# Editing a minibinder against an E2 ubiquitin-conjugating enzyme

Our target is an E2 ubiquitin-conjugating enzyme: MSTPARRRLMRDFKRLQEDPPTGVSGAPTDNNIMIWNAVIFGPHDTPFEDGTFKLTIEFTEEYPNKPPTVRFVSHMFHPNVYADGGICLDILQNRWSPTYDVSAILTSIQSLLSDPNPNSPANSMAAQLYKENRREYEKRVKACVEQSFID

Our starting design is a 63-residue minibinder: MLTRRERLAIKAAQLLREYRGGSGSARRMALEFLRQMQRVYFPSEEEFIEFLRQVDAEDAANQ

Modelled complex:
């Protein structure tokens, strides 16, 4: 049975296929349009460059009125990514708008890799290193990059 | 430390196996991932196809 959320997700998937953003991809799982797999390539000129990071996106029937839950499956070291892969990002929380689609979500997360928000840390060690020891931060991030292409 | 090309080759080999051995969304995600790899790192589909042929040859040689 088709619901408003499911119809919106079909439109989001069509738009993603017709006008794919560079460096991100996403598609529903085989048997559940409410659960998606996605990949984000690490942005150029960042410590994440060349990383291939896998994510899941879980929607509810309240989508697009409420944001989905997005998690990194790949191991991440980033100030705004929790240990369980959850993401602290304003558009997934209090700045959500029903006008954002899956393409906008994925590109916003990719931009977060380029521009961490150290004032809203999900990972205090990553945030501290980002602010105070950028070389060690980058070393830790590059370990995640190495792991991503082996997974 | 692996080079960019070595990293891409490892991932491409994995994606080709998922594409060839998978079904449904696994095949679709592998294909989309390969498409994005071409867009980000290769100037043309022709160069990317040649890269994939090299990856297959290298993967076979390492068995």
């Amino acid at each position: 049975m088709s619901t408003p959320a499911r119809r919106r997700l079909m439109r989001d998937f069509k738009r993603l296929q017709e006008d794919p953003p560079t460096g991100v991809s996403g598609a529903p799982t085989d048997n559940n349009i409410m659960i998606w797999n996605a990949v984000i390539f690490g942005p150029h000129d960042t410590p994440f460059e060349d990383g291939t990071f896998k994510l899941t996106i879980e929607f509810t029937e309240e989508y697009p009125n409420k944001p989905p839950t997005v998690r990194f499956v790949s191991h991440m070291f980033h100030p705004n990514v929790y240990a369980d892969g959850g993401i602290c990002l304003d558009i997934l929380q209090n700045r959500w708008s029903p006008t954002y689609d899956v393409s906008a979500i994925l590109t916003s997360i990719q931009s977060l890799l380029s521009d961490p928000n150290p004032n809203s840390p999900a990972n205090s060690m990553a945030a501290q290193l980002y602010k105070e020891n950028r070389r060690e931060y980058e070393k830790r991030v590059k370990a995640c990059v190495e792991q991503s292409f082996i997974d | 430390m692996l080079t960019r090309r070595e990293r891409l080759a490892i991932k491409a080999a994995q994606l080709l196996r998922e594409y060839r051995g998978g079904s449904g969304s696994a095949r679709r995600m592998a294909l989309e991932f390969l498409r994005q790899m071409q867009r980000v790192y290769f100037p043309s589909e022709e160069e990317f196809i040649e890269f994939l042929r090299q990856v297959d040859a290298e993967d076979a040689a390492n068995q």

Let's begin with the site. Binder helix 2 lies across the target's strands and adjoining loops, from Pro20 to Asp30 and over Val39 and Phe41. Binder helix 1 faces the target's acidic Glu49 and Asp50 and its C-terminal end, around Phe149. Every structure and binding effect we discuss is computed, and none is measured. Each variant is compared with the best design so far, which we call the parent sequence.

## p.Glu32Tyr + p.Arg39Lys

The pair p.Glu32Tyr + p.Arg39Lys is predicted to be tolerated, without gain, so the parent sequence stays. In helix 2, Tyr32 trades a backbone hydrogen bond with target Ser25 for contact with target Phe13 and Ala27 and a hydrogen bond to Gln17. Lys39 still bonds to the target's Pro20 backbone but now only rests against Thr22. The edits could be neutral individually, or they could cancel.

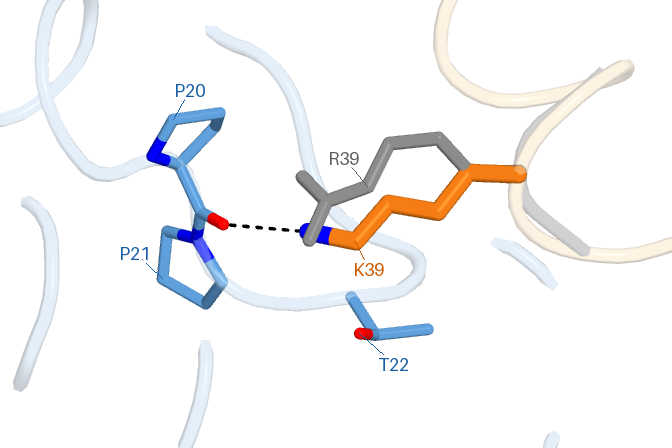
Here is p.Arg39Lys, with the old side chain gray, the new one orange, and target Pro20, Pro21 and Thr22 blue. Throughout, dashed lines are the polar contacts of just the one model drawn; the text goes by what most predictions agree on, which may be fewer bonds.

## p.Ile10Val

With p.Ile10Val, computed binding holds steady, and the edit is not kept. Either side chain only grazes target Phe149 from helix 1, so there is probably little to lose by trimming it.

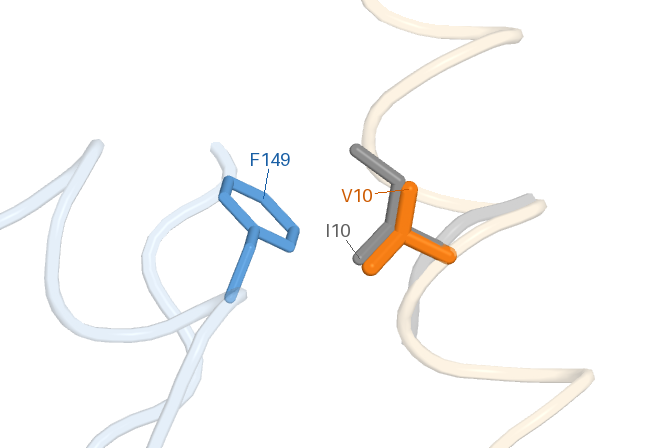
We see p.Ile10Val beside target Phe149.

## p.Arg39Leu

The variant p.Arg39Leu scores level with the parent sequence, which remains in place. Leucine gives up arginine's hydrogen bonds to target Pro20 and Thr22 and finds no lasting partner. Those bonds apparently add little, perhaps because water replaces them easily.

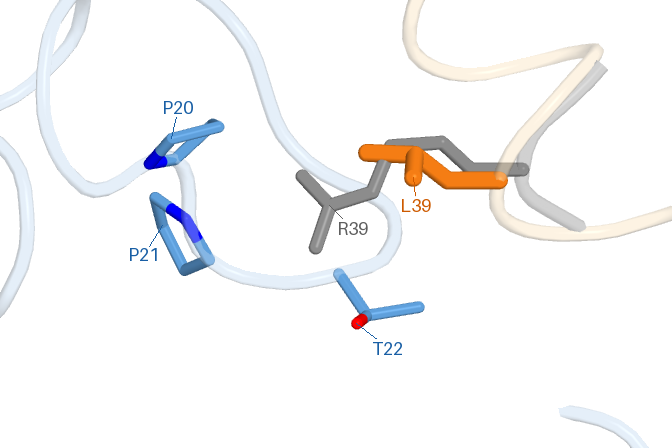
This is p.Arg39Leu with target Pro20, Pro21 and Thr22.

## p.Val40Leu

Next, p.Val40Leu comes out ahead in the prediction and is carried forward. Valine, in helix 2, scarcely reaches target Thr22 and Gly23, whereas leucine settles against both and against Phe41. The extra reach plausibly buries more nonpolar surface.

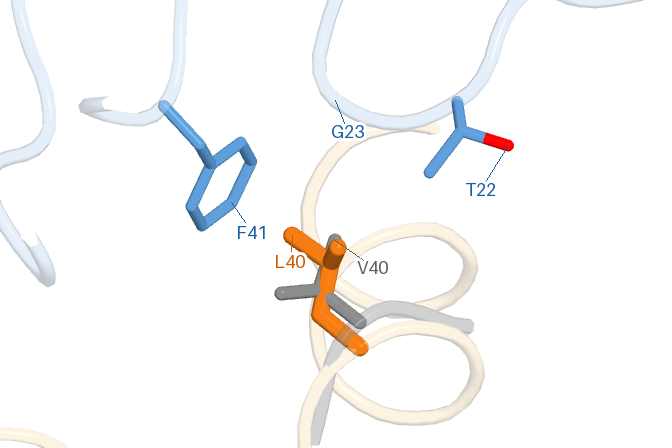
Target Thr22, Gly23 and Phe41 appear with p.Val40Leu.

## p.Ser23Tyr

Computed binding goes down sharply with p.Ser23Tyr, and we leave it behind. The binder's loop serine only brushes target Asp30. The tyrosine variant cannot be placed reliably on the target, so we have no contacts to explain the drop.

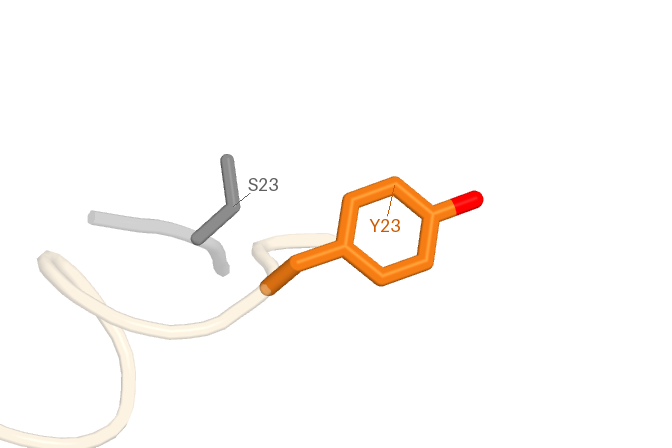
Here p.Ser23Tyr is laid onto the parent sequence's pose, with no target residue near enough to draw.

## p.Met29Ala

The edit p.Met29Ala is predicted to be damaging and is dropped. From helix 2, methionine spreads over target Gly26, Ala27, Asn37 and Ala38, while alanine holds on to none of them. These mostly small residues seem to leave room that a long side chain must fill.

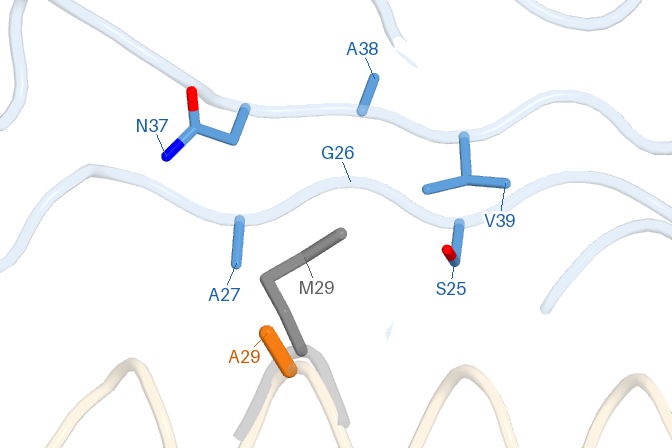
We see p.Met29Ala with target Ser25 to Ala27 and Asn37 to Val39.

## p.Glu18Gln + p.Phe33Ile

Together, p.Glu18Gln + p.Phe33Ile score far above the parent sequence, and both are kept. Binder position 18 loses a negative charge but has no stable target contact before or after. Ile33 retains phenylalanine's hydrophobic contacts with target Val39 and Phe41 and releases Thr52, which binder Lys11 now meets. Binder Gln14 also shifts its hydrogen bonding from the target's Asp151 backbone to that of Phe149 and Ile150. A smaller residue at 33 may let helix 1 seat better, but we cannot credit either edit alone.

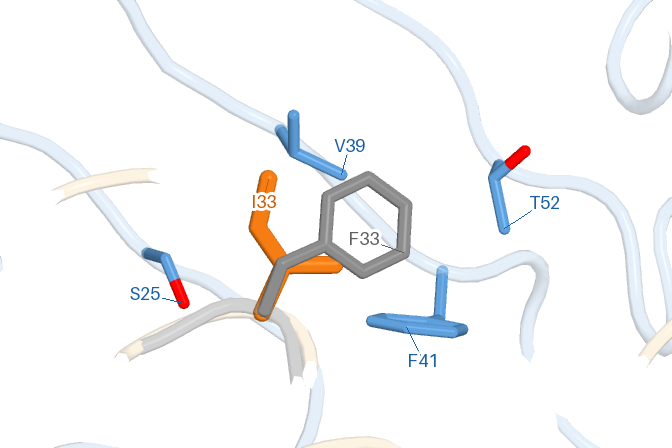
This view shows p.Phe33Ile with target Ser25, Val39, Phe41 and Thr52.

## p.Gln14Asn

The variant p.Gln14Asn comes out behind in the prediction and is set aside. Asparagine has the same amide on a shorter stalk, and the hydrogen bonds to the target backbone at Phe149 and Ile150 disappear. Reach is the likely problem.

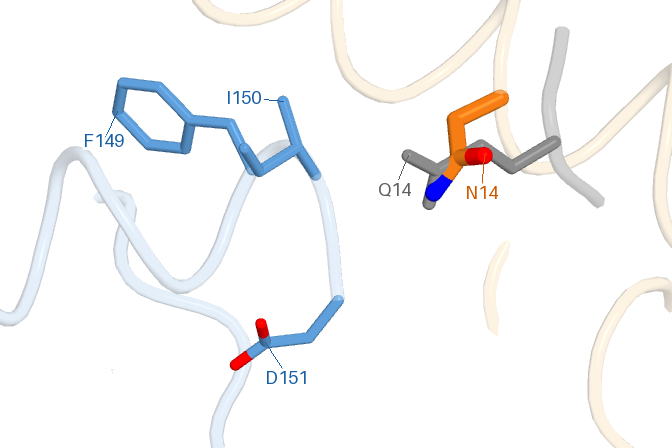
Here p.Gln14Asn faces target Phe149, Ile150 and Asp151.

## p.Gln36Glu

With p.Gln36Glu, computed binding goes down steeply, so glutamine stays. Gln36, in helix 2, hydrogen-bonds to the target backbone at Pro21, Gly23 and Val24, and glutamate keeps only the Gly23 bond. Why might so similar a shape fail? An amide can donate hydrogen bonds to backbone carbonyls, while a carboxylate cannot, and its charge is costly to bury.

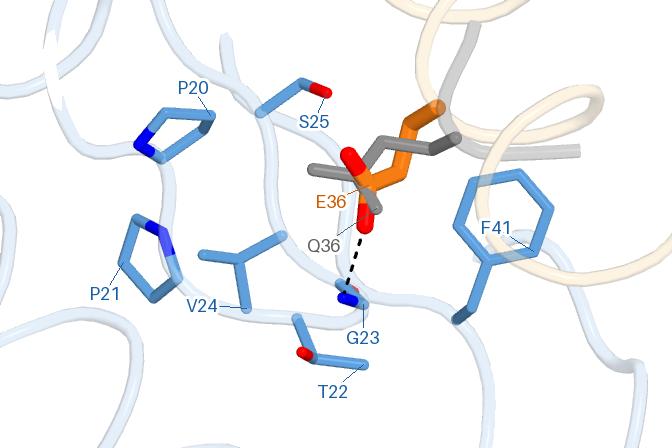
We see p.Gln36Glu beside target Pro20 to Ser25 and Phe41.

## p.Gly24His + p.Met29Tyr

The pair p.Gly24His + p.Met29Tyr scores below the parent sequence, and neither is kept. In the binder loop, His24 loses glycine's faint touch on target Asp30. Tyr29 leaves target Ser25, Gly26 and Ala27 to lie along Asn37 to Val39, bonding to the Ala38 backbone. The rigid ring may span the two strands less well than methionine, though replacing a flexible glycine could also hurt.

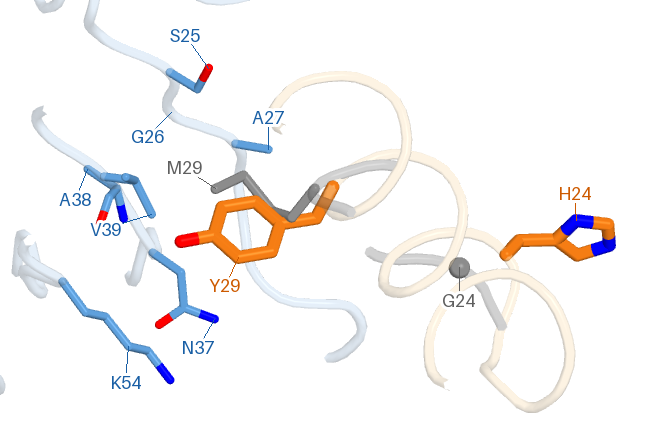
Here p.Gly24His + p.Met29Tyr appear with target Ser25 to Ala27, Asn37 to Val39, and Lys54.

## p.Lys11Ala

The edit p.Lys11Ala is predicted to be severely damaging and is discarded. Lysine reaches from helix 1 to lie against target Thr52 and Phe149 and hydrogen-bond to the Ser148 backbone, while alanine merely skims Phe149. Those contacts appear to outweigh any repulsion from nearby target Lys54.

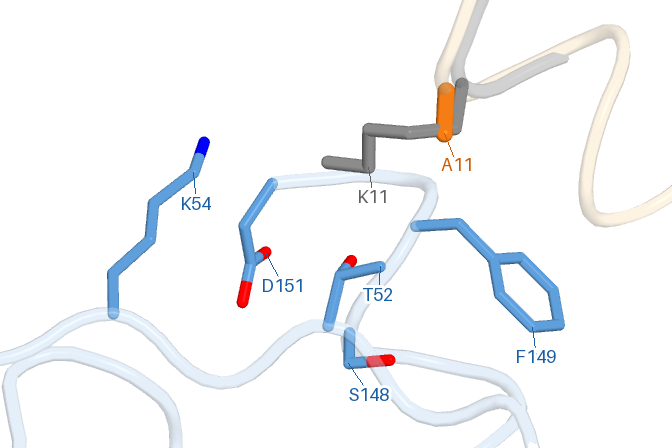
This is p.Lys11Ala with target Thr52, Lys54, Ser148 and Phe149.

## p.Glu32Leu

Computed binding goes up with p.Glu32Leu, which joins the parent sequence. Glutamate at this stage hardly meets target Ser25, whereas Leu32 makes a backbone hydrogen bond with it. Binder Met29 regains target Asn37, and binder Gln36 again nestles against target Val24. Leucine's side chain cannot hydrogen-bond, so the benefit may be indirect, with an uncharged, helix-friendly residue seating helix 2 more snugly.

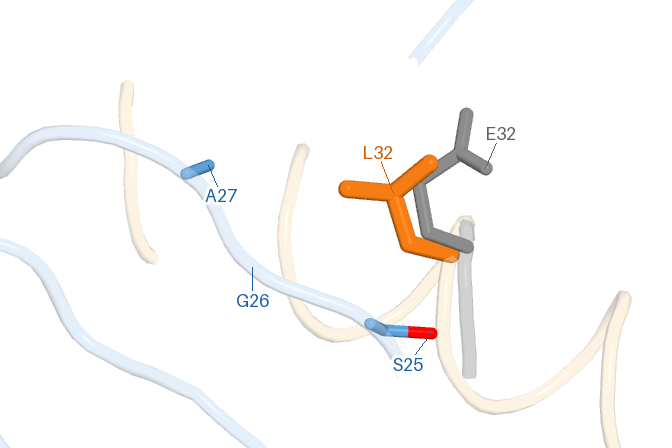
Target Ser25, Gly26 and Ala27 appear with p.Glu32Leu.

## p.Lys11Ala with Leu32 present

On the updated parent sequence, p.Lys11Ala again comes out far behind in the prediction, and lysine stays. Alanine once more loses target Thr52 and Ser148 and keeps only a trace of contact with Phe149. The edit in helix 2 evidently cannot compensate.

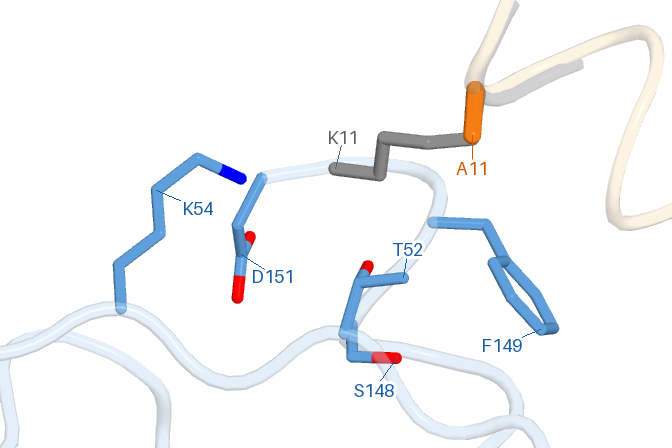
We see p.Lys11Ala near target Thr52, Lys54, Ser148 and Phe149.

## p.Met29Thr

The variant p.Met29Thr scores below the parent sequence and goes no further. Of the patch methionine covers, threonine only just reaches target Ala27. As with alanine and tyrosine, the side chain seems unable to bridge both strands.

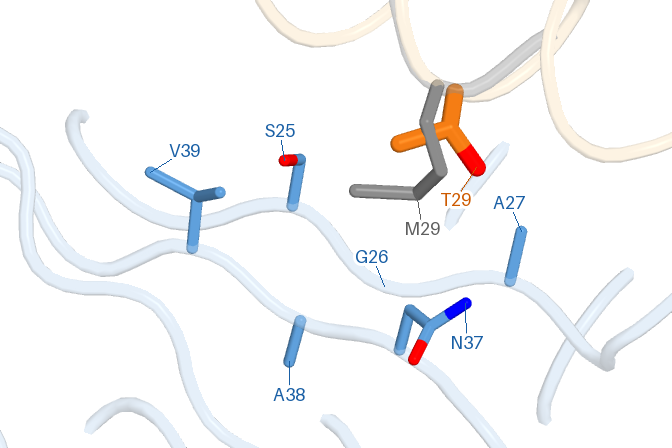
Here p.Met29Thr faces target Ser25 to Ala27 and Asn37 to Val39.

## p.Arg7His

The edit p.Arg7His leaves computed binding about where it is and is not adopted. In helix 1, histidine keeps the contact with target Phe149 but loses arginine's salt bridges to Asp50 and Glu146. Surface salt bridges often yield little net energy, which may be the case here.

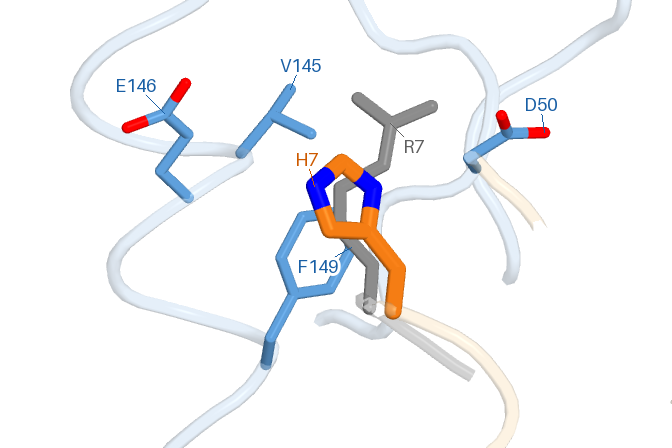
This view shows p.Arg7His with target Asp50, Val145, Glu146 and Phe149.

## p.Leu32Val

With p.Leu32Val, the design scores far below the parent sequence, so leucine remains. Valine leans on target Ser25 but lacks the backbone hydrogen bond. That alone hardly explains the drop, since the Tyr32 variant loses the bond without penalty. Valine branches next to the backbone, unlike glutamate, tyrosine or leucine, and may disturb the helix or its fit.

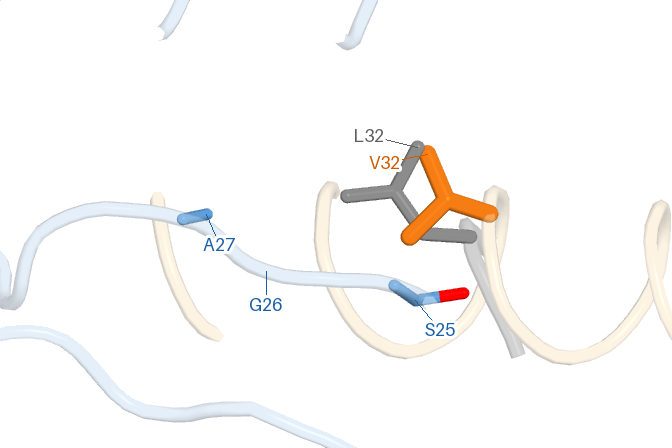
We see p.Leu32Val beside target Ser25, Gly26 and Ala27.

## p.Arg28Pro

The edit p.Arg28Pro is predicted to be damaging and is not retained. Arginine rests on target Phe13 and Ala27, and proline loses both. Proline also lacks a backbone amide hydrogen, so it may unsettle this early part of helix 2.

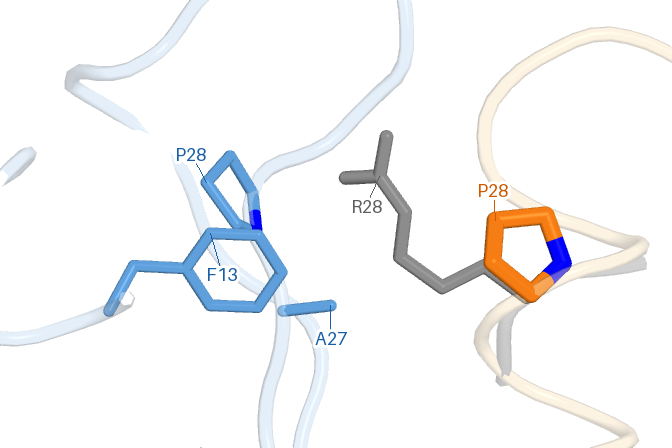
Here is p.Arg28Pro with target Phe13, Ala27 and Pro28.

## p.Arg4Asn + p.Arg28Phe

Computed binding goes down with p.Arg4Asn + p.Arg28Phe, and the parent sequence stands. In helix 1, Asn4 forfeits arginine's salt bridges to target Glu49 and Asp50. Phe28 keeps target Phe13 and Ala27 and adds Gln17. We might suspect the lost charge pairing, but neither edit is tested alone.

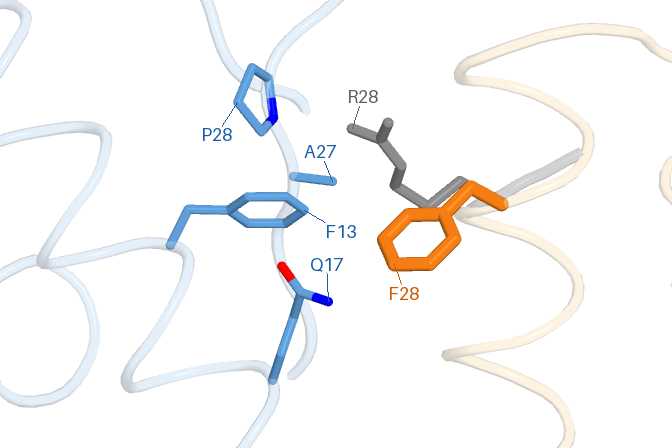
Target Phe13, Gln17, Ala27 and Pro28 appear with p.Arg28Phe.

## p.Glu18Gln + p.Glu32Leu + p.Phe33Ile + p.Val40Leu

These retained edits give us the best design overall: MLTRRERLAIKAAQLLRQYRGGSGSARRMALLILRQMQRLYFPSEEEFIEFLRQVDAEDAANQ

It comes out far ahead of the starting design in the prediction, and its interface is modelled with confidence.

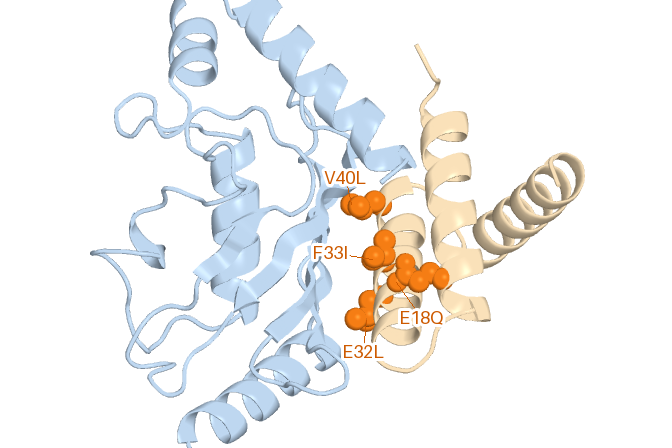
The whole final complex shows the target in pale blue, the binder in pale orange, and the side chains that differ from the start as orange spheres.

So what does this target want from a binder? On helix 1, the predictions favor side chains long enough to reach the target's C-terminal backbone, namely Lys11 and Gln14. On helix 2, they favor the neutral amide of Gln36 against the target backbone around Gly23, flexible Met29 across the strands, and leucine at both 32 and 40. Ile33, over target Val39 and Phe41, is favored in company with Gln18, and binder Arg4 may be worth keeping beside the target's acidic pair. Binder positions 7, 10 and 39 tolerate the replacements tried.

The predictions argue against shortening binder residues 11, 14 or 29, and against a negative charge at 36, valine at 32, proline at 28 or tyrosine at loop position 23.